# Side-chain changes in a nanobody against a DUF4318 protein

The target is a DUF4318 domain-containing protein from Bacillota, possibly just one domain of it: MFKKSIWIPYEDSTVYPTVAKAQQAIIKYCEDNGFLYEFTADDEVVIDGIKHEIYRGYDSGSRGNYGIKCREK

The starting binder is a 125-residue nanobody (VHH): EVQLVESGGGLVQPGGSLRLSCAASGFDFKYTDMSWVRQAPGKGLEWVATITLVENPTYYVDSVKGRFTISRDNAKKSLYLQMNSLRAEDTAVYYCARLQGGSGGRYGLARIAHRGQGTLVTVSS

Folding the sequences together gives this model.
């Protein structure tokens, strides 16, 4: 069974994503796609009932820009 | 168990001020959007104000903009509503509400997961 990851659109990709910026991006993603969400820690969010770890840092696919990824736990 | 306990209501003359408080427990307060909603006698529930979890932006129904201020203290797990320049139309039971995250509506009513018992505000000469 593969754990799924969701790359969150992060428009300010040259700026390191703080907790606040990551949460704002995740909220926008969930609202745009009709998902329910509940943050449970600075690095953790439940999206449609599934717990995810929040990664904030380099996105290896973005030429050294920063990204936000939610990975199923 | 989620608990929301409102206080600070009372009788006040038009033009007066009141400050409502809400003590919250049983959930992670700082990760939750919170709202005040109200119900005037014989009417349906009306959204008043929302304060969000991320850096705490605030939003208000037009009829209270410039008069009411929503705020929160995450360390005390408390939500507040400062009400100034009160009018007779503000008479209502005011409820503190915990919101579910999601796209269920721009107004706090569609997203209400829990609310308290309410505190009565009466604005009368």
């Amino acid at each position: 069974m593969f754990k799924k990851s969701i790359w969150i659109p992060y428009e300010d990709s040259t700026v390191y994503p703080t907790v606040a910026k990551a949460q704002q991006a995740i909220i926008k993603y969930c609202e745009d796609n009709g998902f329910l969400y509940e943050f449970t820690a600075d690095d953790e969010v439940v999206i449609d009932g599934i717990k995810h770890e929040i990664y904030r840092g380099y996105d290896s696919g973005s030429r050294g820009n920063y990204g936000i990824k939610c990975r199923e736990k | 168990e989620v608990q929301l306990v409102e206080s600070g209501g009372g009788l006040v003359q038009p033009g007066g001020s009141l400050r409502l408080s809400c003590a919250a427990s049983g959930f992670d307060f700082k990760y939750t959007d919170m709202s005040w909603v109200r119900q005037a006698p014989g009417k349906g529930l009306e959204w008043v104000a929302t304060i969000t979890l991320v850096e705490n932006p605030t939003y208000y129904v037009d009829s209270v903009k410039g008069r009411f201020t929503i705020s929160r203290d995450n360390a005390k797990k408390s939500l507040y509503l400062q009400m100034n320049s009160l009018r007779a139309e503000d008479t209502a039971v005011y409820y503190c509400a915990r919101l579910q995250g999601g796209s269920g509506g721009r107004y706090g009513l569609a997203r209400i997961a829990h609310r308290g018992q309410g505190t009565l505000v009466t604005v009368s000469s």

The site on the target spans a helix (Ala20 to Glu31), a loop (Gly34 to Leu36) and a strand (Tyr37 to Ala41) followed by Asp42. The binder's CDR1 meets the end of the strand, CDR2 faces the helix and Phe39, and CDR3 lies along the start of the strand. Numbering is sequential along each chain, with no antibody scheme applied.

All structures and binding changes here are computed predictions, not laboratory observations.

## Methionine in place of Val54

Binder Val54, in CDR2, rests against Ala20, Gln23 and Gln24 of the target helix. With methionine there, predicted binding is looser than that of the starting design. The variant has no reliable pose, so poor fit of the longer side chain is only an inference. Valine stays.

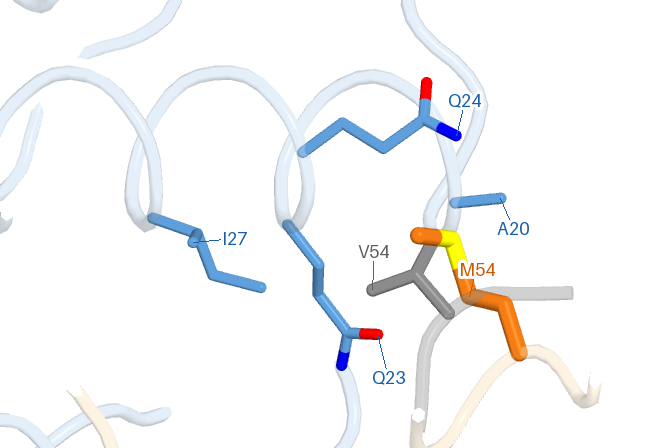
Methionine (orange) in place of binder Val54 (gray), laid onto the earlier pose, with target Ala20, Gln23, Gln24 and Ile27 in blue. Dashes in these pictures mark polar contacts in a single prediction; a bond that most other predictions lack is treated as absent in the text.

## Proline in place of Ser103

Ser103, in CDR3, only grazes target Glu31, Gly34 and Phe35. Introduced here, proline is a large improvement for predicted binding and is carried forward. It settles against target Gly34, where the lack of a side chain lets a ring approach the backbone. Proline also restricts its own backbone, which may hold CDR3 in a suitable shape.

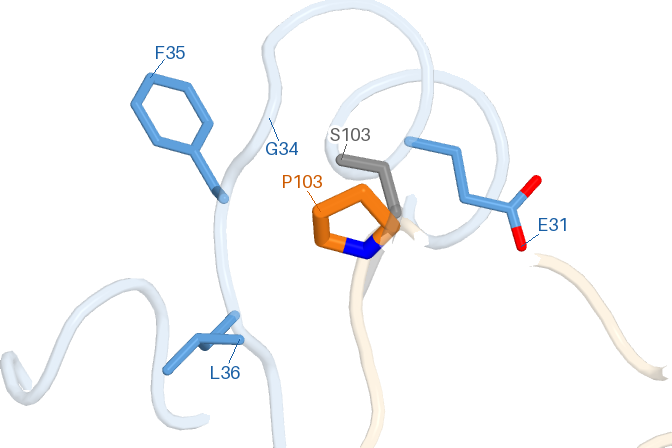
Proline in place of Ser103, with target Glu31, Gly34, Phe35 and Leu36.

## Glutamine in place of Val54

In the proline-bearing binder, Val54 touches target Ala20 and Gln24. Relative to that design, glutamine is predicted to strongly disfavor complex formation. No dependable pose emerges. Glutamine is longer and more polar than valine, and probably a poor substitute for a compact nonpolar contact with the helix.

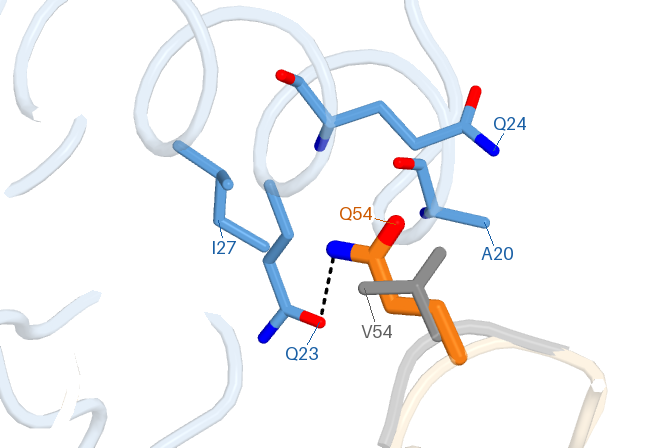
Glutamine in place of Val54, with target Ala20, Gln23, Gln24 and Ile27.

## Phenylalanine in place of Gly102

Gly102, in CDR3, brushes target Glu31, Phe35, Leu36 and Tyr37. Modelled binding with phenylalanine is far worse than that of the best design so far. The binder cannot be placed with confidence, perhaps because there is no room for a ring where CDR3 passes the target loop.

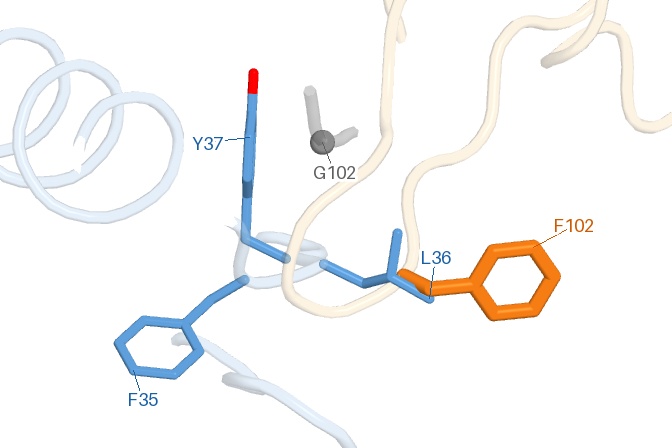
Phenylalanine in place of Gly102, laid onto the earlier pose, with target Phe35, Leu36 and Tyr37.

## Arginine in place of Gln100

Gln100, in CDR3, hydrogen-bonds to the backbone of target Tyr37. With arginine, binding is expected to be tighter than in the best design so far, and the change joins Pro103. Yet the hydrogen bond is gone, and arginine makes only glancing contact with target Leu36. The contacts do not explain this gain.

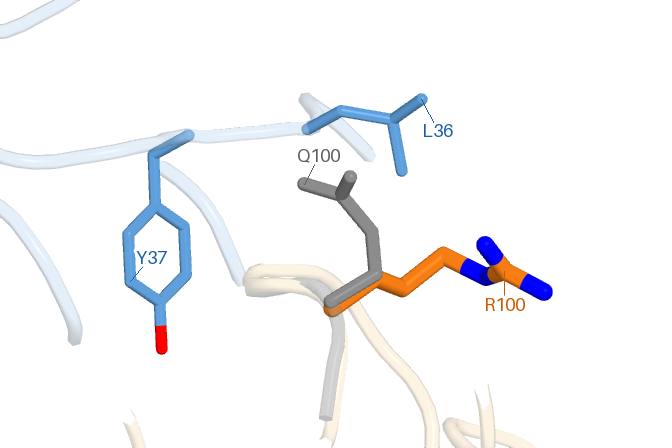
Arginine in place of Gln100, with target Leu36 and Tyr37.

## Leucine in place of Tyr31

Binder Tyr31, in CDR1, lies against target Phe39, Thr40 and Ala41 and hydrogen-bonds to both the backbone and side chain of Asp42. Leucine here is a large setback for predicted binding, and no trustworthy pose results. Leucine is hydrophobic, but lacks the flat ring and hydroxyl that probably let tyrosine combine packing with hydrogen bonding.

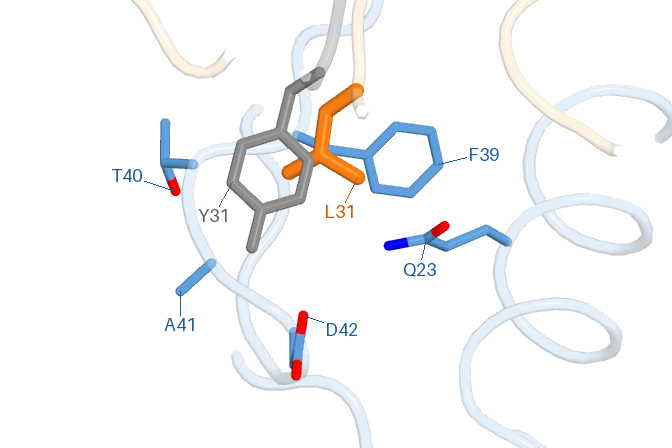
Leucine in place of Tyr31, with target Gln23 and Phe39 to Asp42.

## Asparagine in place of Pro103

Binder Pro103 sits against target Gly34. Relative to the best design so far, asparagine is computed to make complex formation much less favorable. Its pose is uncertain. A flexible polar residue presumably gives up both the ring's packing and its restraint on the loop.

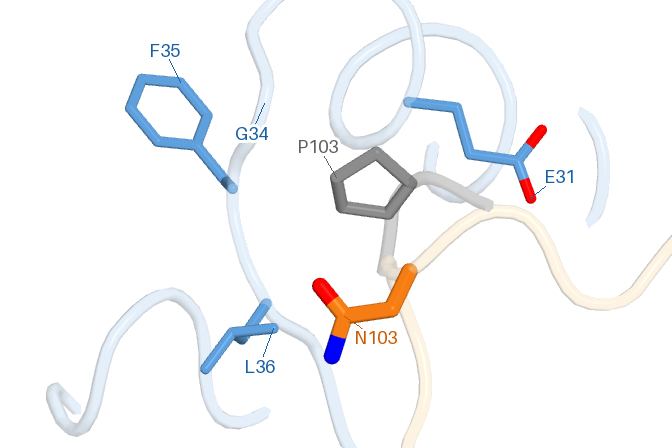
Asparagine in place of Pro103, with target Glu31, Gly34, Phe35 and Leu36.

## Asparagine in place of Gly102

This variant puts asparagine at binder Gly102, which lightly touches target Glu31 and Phe35 to Tyr37. Predicted binding is far worse than that of the best design so far, with no settled pose. Since a modest polar side chain fails as the large aromatic did, the position may need glycine's tiny size or its unusual backbone angles.

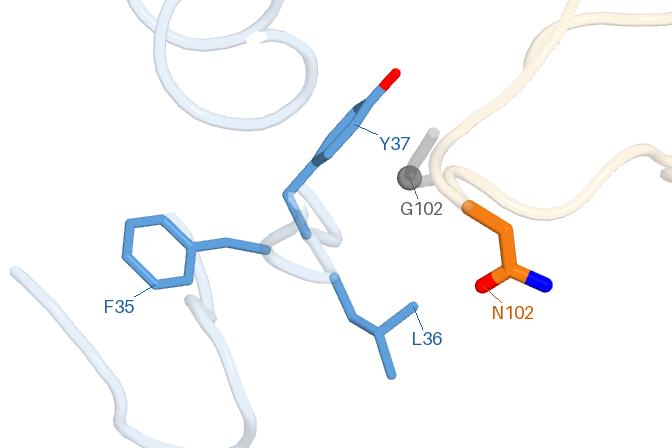
Asparagine in place of Gly102, with target Phe35, Leu36 and Tyr37.

## Histidine in place of Pro103

Histidine replaces the binder proline that contacts target Gly34. The modelled complex is much looser than with the best design so far, and its geometry is unresolved. Histidine has a ring too, but one that does not close onto the backbone, so it likely adds bulk without bracing CDR3.

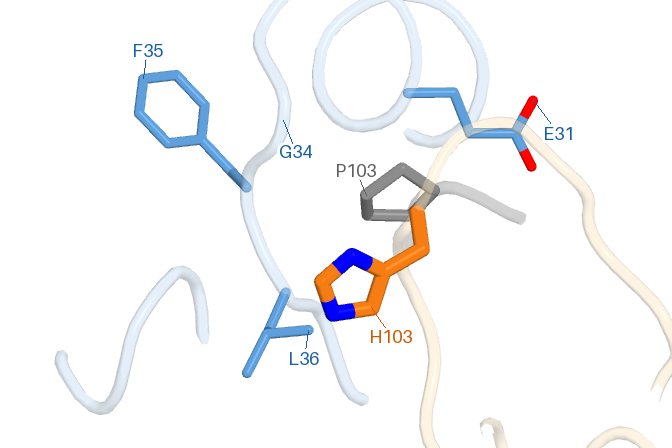
Histidine in place of Pro103, with target Glu31, Gly34, Phe35 and Leu36.

## Serine in place of Pro103

This change restores the binder's original residue opposite target Gly34, now with Arg100 present. Serine is a major setback for computed binding and yields no reliable pose. Arg100 apparently cannot make up for losing proline, which stays.

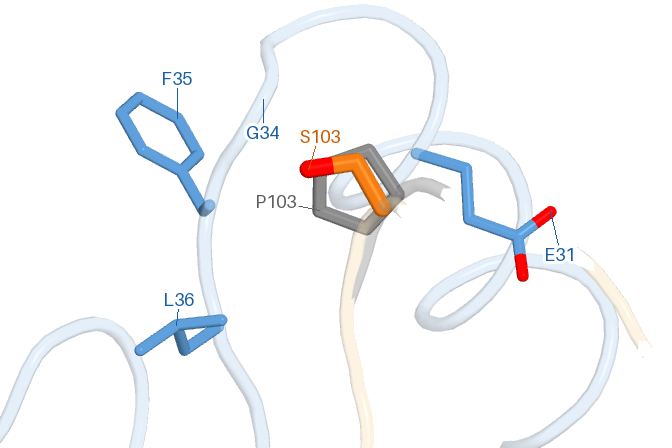
Serine in place of Pro103, with target Glu31, Gly34, Phe35 and Leu36.

## Phenylalanine in place of Leu53

Leu53, in CDR2, leans on target Phe39. Relative to the best design so far, phenylalanine is predicted to favor complex formation, and it is kept alongside Arg100 and Pro103.

The ring retains the Phe39 contact and also reaches target Gln23 and Ile27, while binder Val54 does not contact Gln23 in this model. The likely benefit is a broader nonpolar surface that bridges the target's strand and helix.

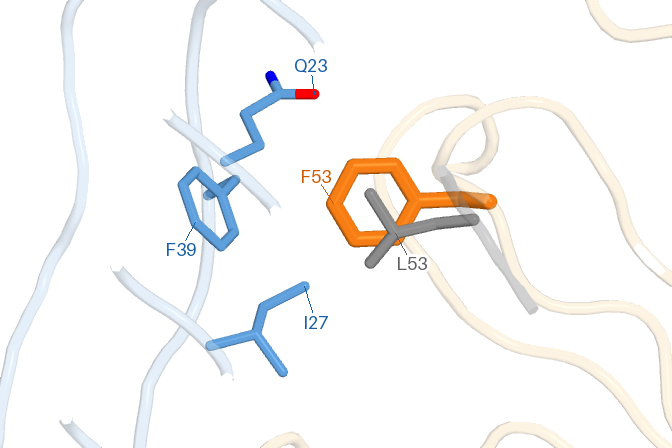
Phenylalanine in place of Leu53, with target Gln23, Ile27 and Phe39.

## Glutamate in place of Tyr31

Binder Tyr31 still covers target Phe39 to Ala41 and hydrogen-bonds to Asp42. With glutamate, expected binding is far worse than that of the best design so far. There is no dependable pose to inspect, but removing the ring and bringing a negative charge near target Asp42 are both plausible costs.

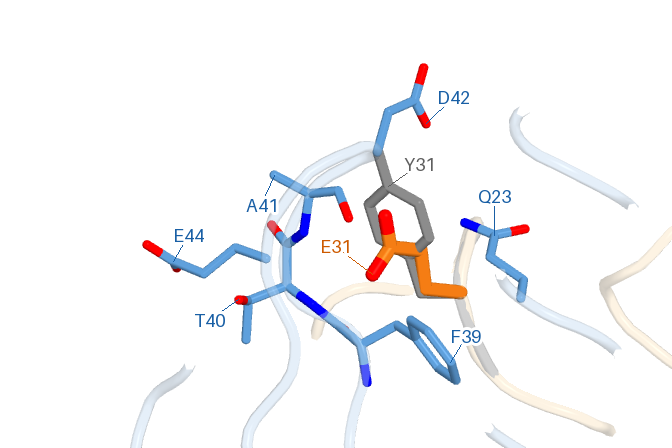
Glutamate in place of Tyr31, laid onto the earlier pose, with target Gln23, Phe39 to Asp42 and Glu44.

## Lysine in place of Arg106

Arg106, in CDR3, has no persistent contact with the target. With lysine, predicted binding is about indistinguishable from that of the best design so far, so arginine stays. Lysine makes no lasting contact either, and keeping the same charge away from the interface probably disturbs little.

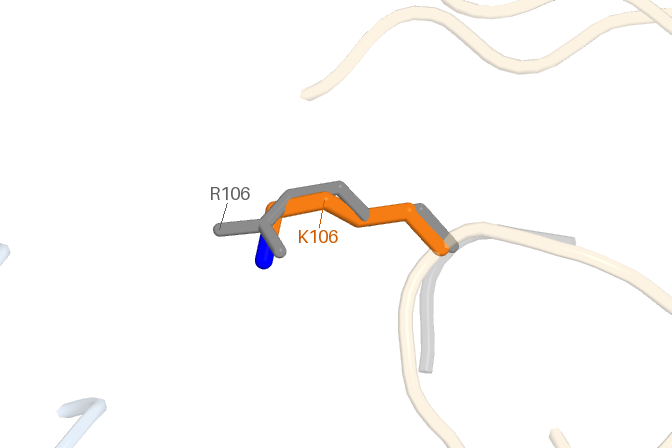
Lysine in place of Arg106, with no target residue near enough to draw.

## Leucine in place of Val54

Binder Val54, now next to Phe53, contacts target Ala20 and Gln24. Introduced into this design, leucine is a large setback for modelled binding.

Leucine touches target Ala20, Gln23 and Gln24, but neighboring binder Glu55 loses its contact with Ala20. The longer side chain may push CDR2 off its seat, which would also fit the methionine and glutamine results. Touching more of the target does not necessarily mean fitting it better.

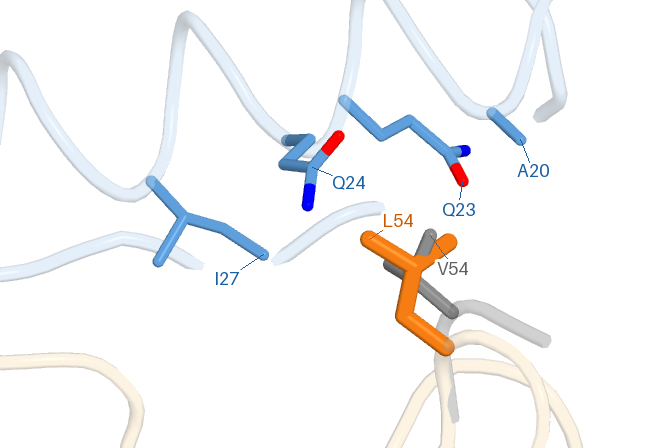
Leucine in place of Val54, with target Ala20, Gln23, Gln24 and Ile27.

## Isoleucine in place of Gly101

Gly101, in CDR3, forms a backbone-to-backbone hydrogen bond with target Tyr37. Relative to the best design so far, isoleucine is predicted to strongly disfavor the complex. The binder's placement becomes uncertain. A bulky branched side chain may keep the two backbones from approaching closely enough to pair.

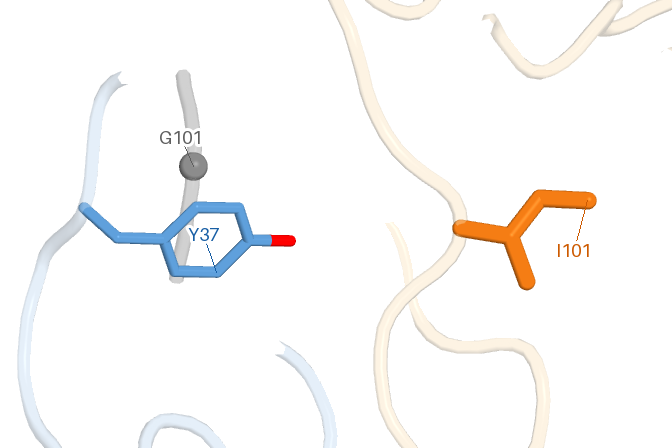
Isoleucine in place of Gly101, laid onto the earlier pose, with target Tyr37.

## Glutamine in place of Tyr31

Glutamine replaces the binder tyrosine that spans target Phe39 to Asp42. Computed binding is far worse than that of the best design so far, again without a reliable pose. Glutamine is neutral and can hydrogen-bond, so charge alone is unlikely to explain the glutamate result. All three replacements lack the aromatic ring and the hydroxyl it positions.

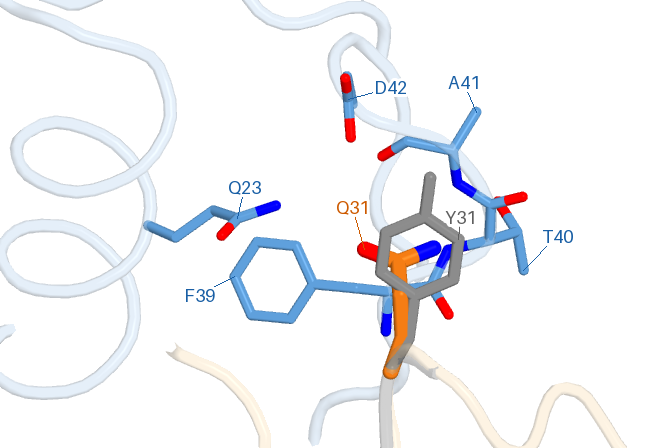
Glutamine in place of Tyr31, laid onto the earlier pose, with target Gln23 and Phe39 to Asp42.

## The resulting design and what the target wants

The best design overall carries phenylalanine in place of Leu53, arginine in place of Gln100 and proline in place of Ser103. Its predicted binding is far better than that of the start, and its interface is modelled with confidence.

Its sequence is: EVQLVESGGGLVQPGGSLRLSCAASGFDFKYTDMSWVRQAPGKGLEWVATITFVENPTYYVDSVKGRFTISRDNAKKSLYLQMNSLRAEDTAVYYCARLRGGPGGRYGLARIAHRGQGTLVTVSS

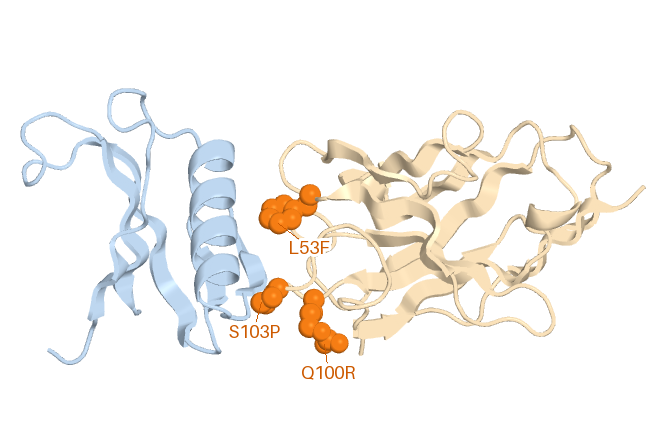
The whole final complex, with the target pale blue, the binder pale orange and the side chains that differ from the start as orange spheres.

In CDR1, the predictions favor tyrosine at binder position 31, lying along target Phe39 to Ala41 and hydrogen-bonding to Asp42. Binder Asp28 sits near the like-charged target Glu38, a possible liability that no variant tests.

In CDR2, they favor an aromatic ring at 53 to span target Gln23, Ile27 and Phe39. Beside it they favor compact valine at 54 against target Ala20 and Gln24, with binder Glu55 also reaching Ala20.

In CDR3, they favor glycine at 101 for backbone pairing with target Tyr37, glycine at 102, and proline at 103 against target Gly34. Arginine is preferred over glutamine at 100 for no evident structural reason, while 106 accepts arginine or lysine.

The changes to avoid, according to these predictions, are longer side chains at 54, added bulk at 101 or 102, and loss of either Tyr31 or Pro103.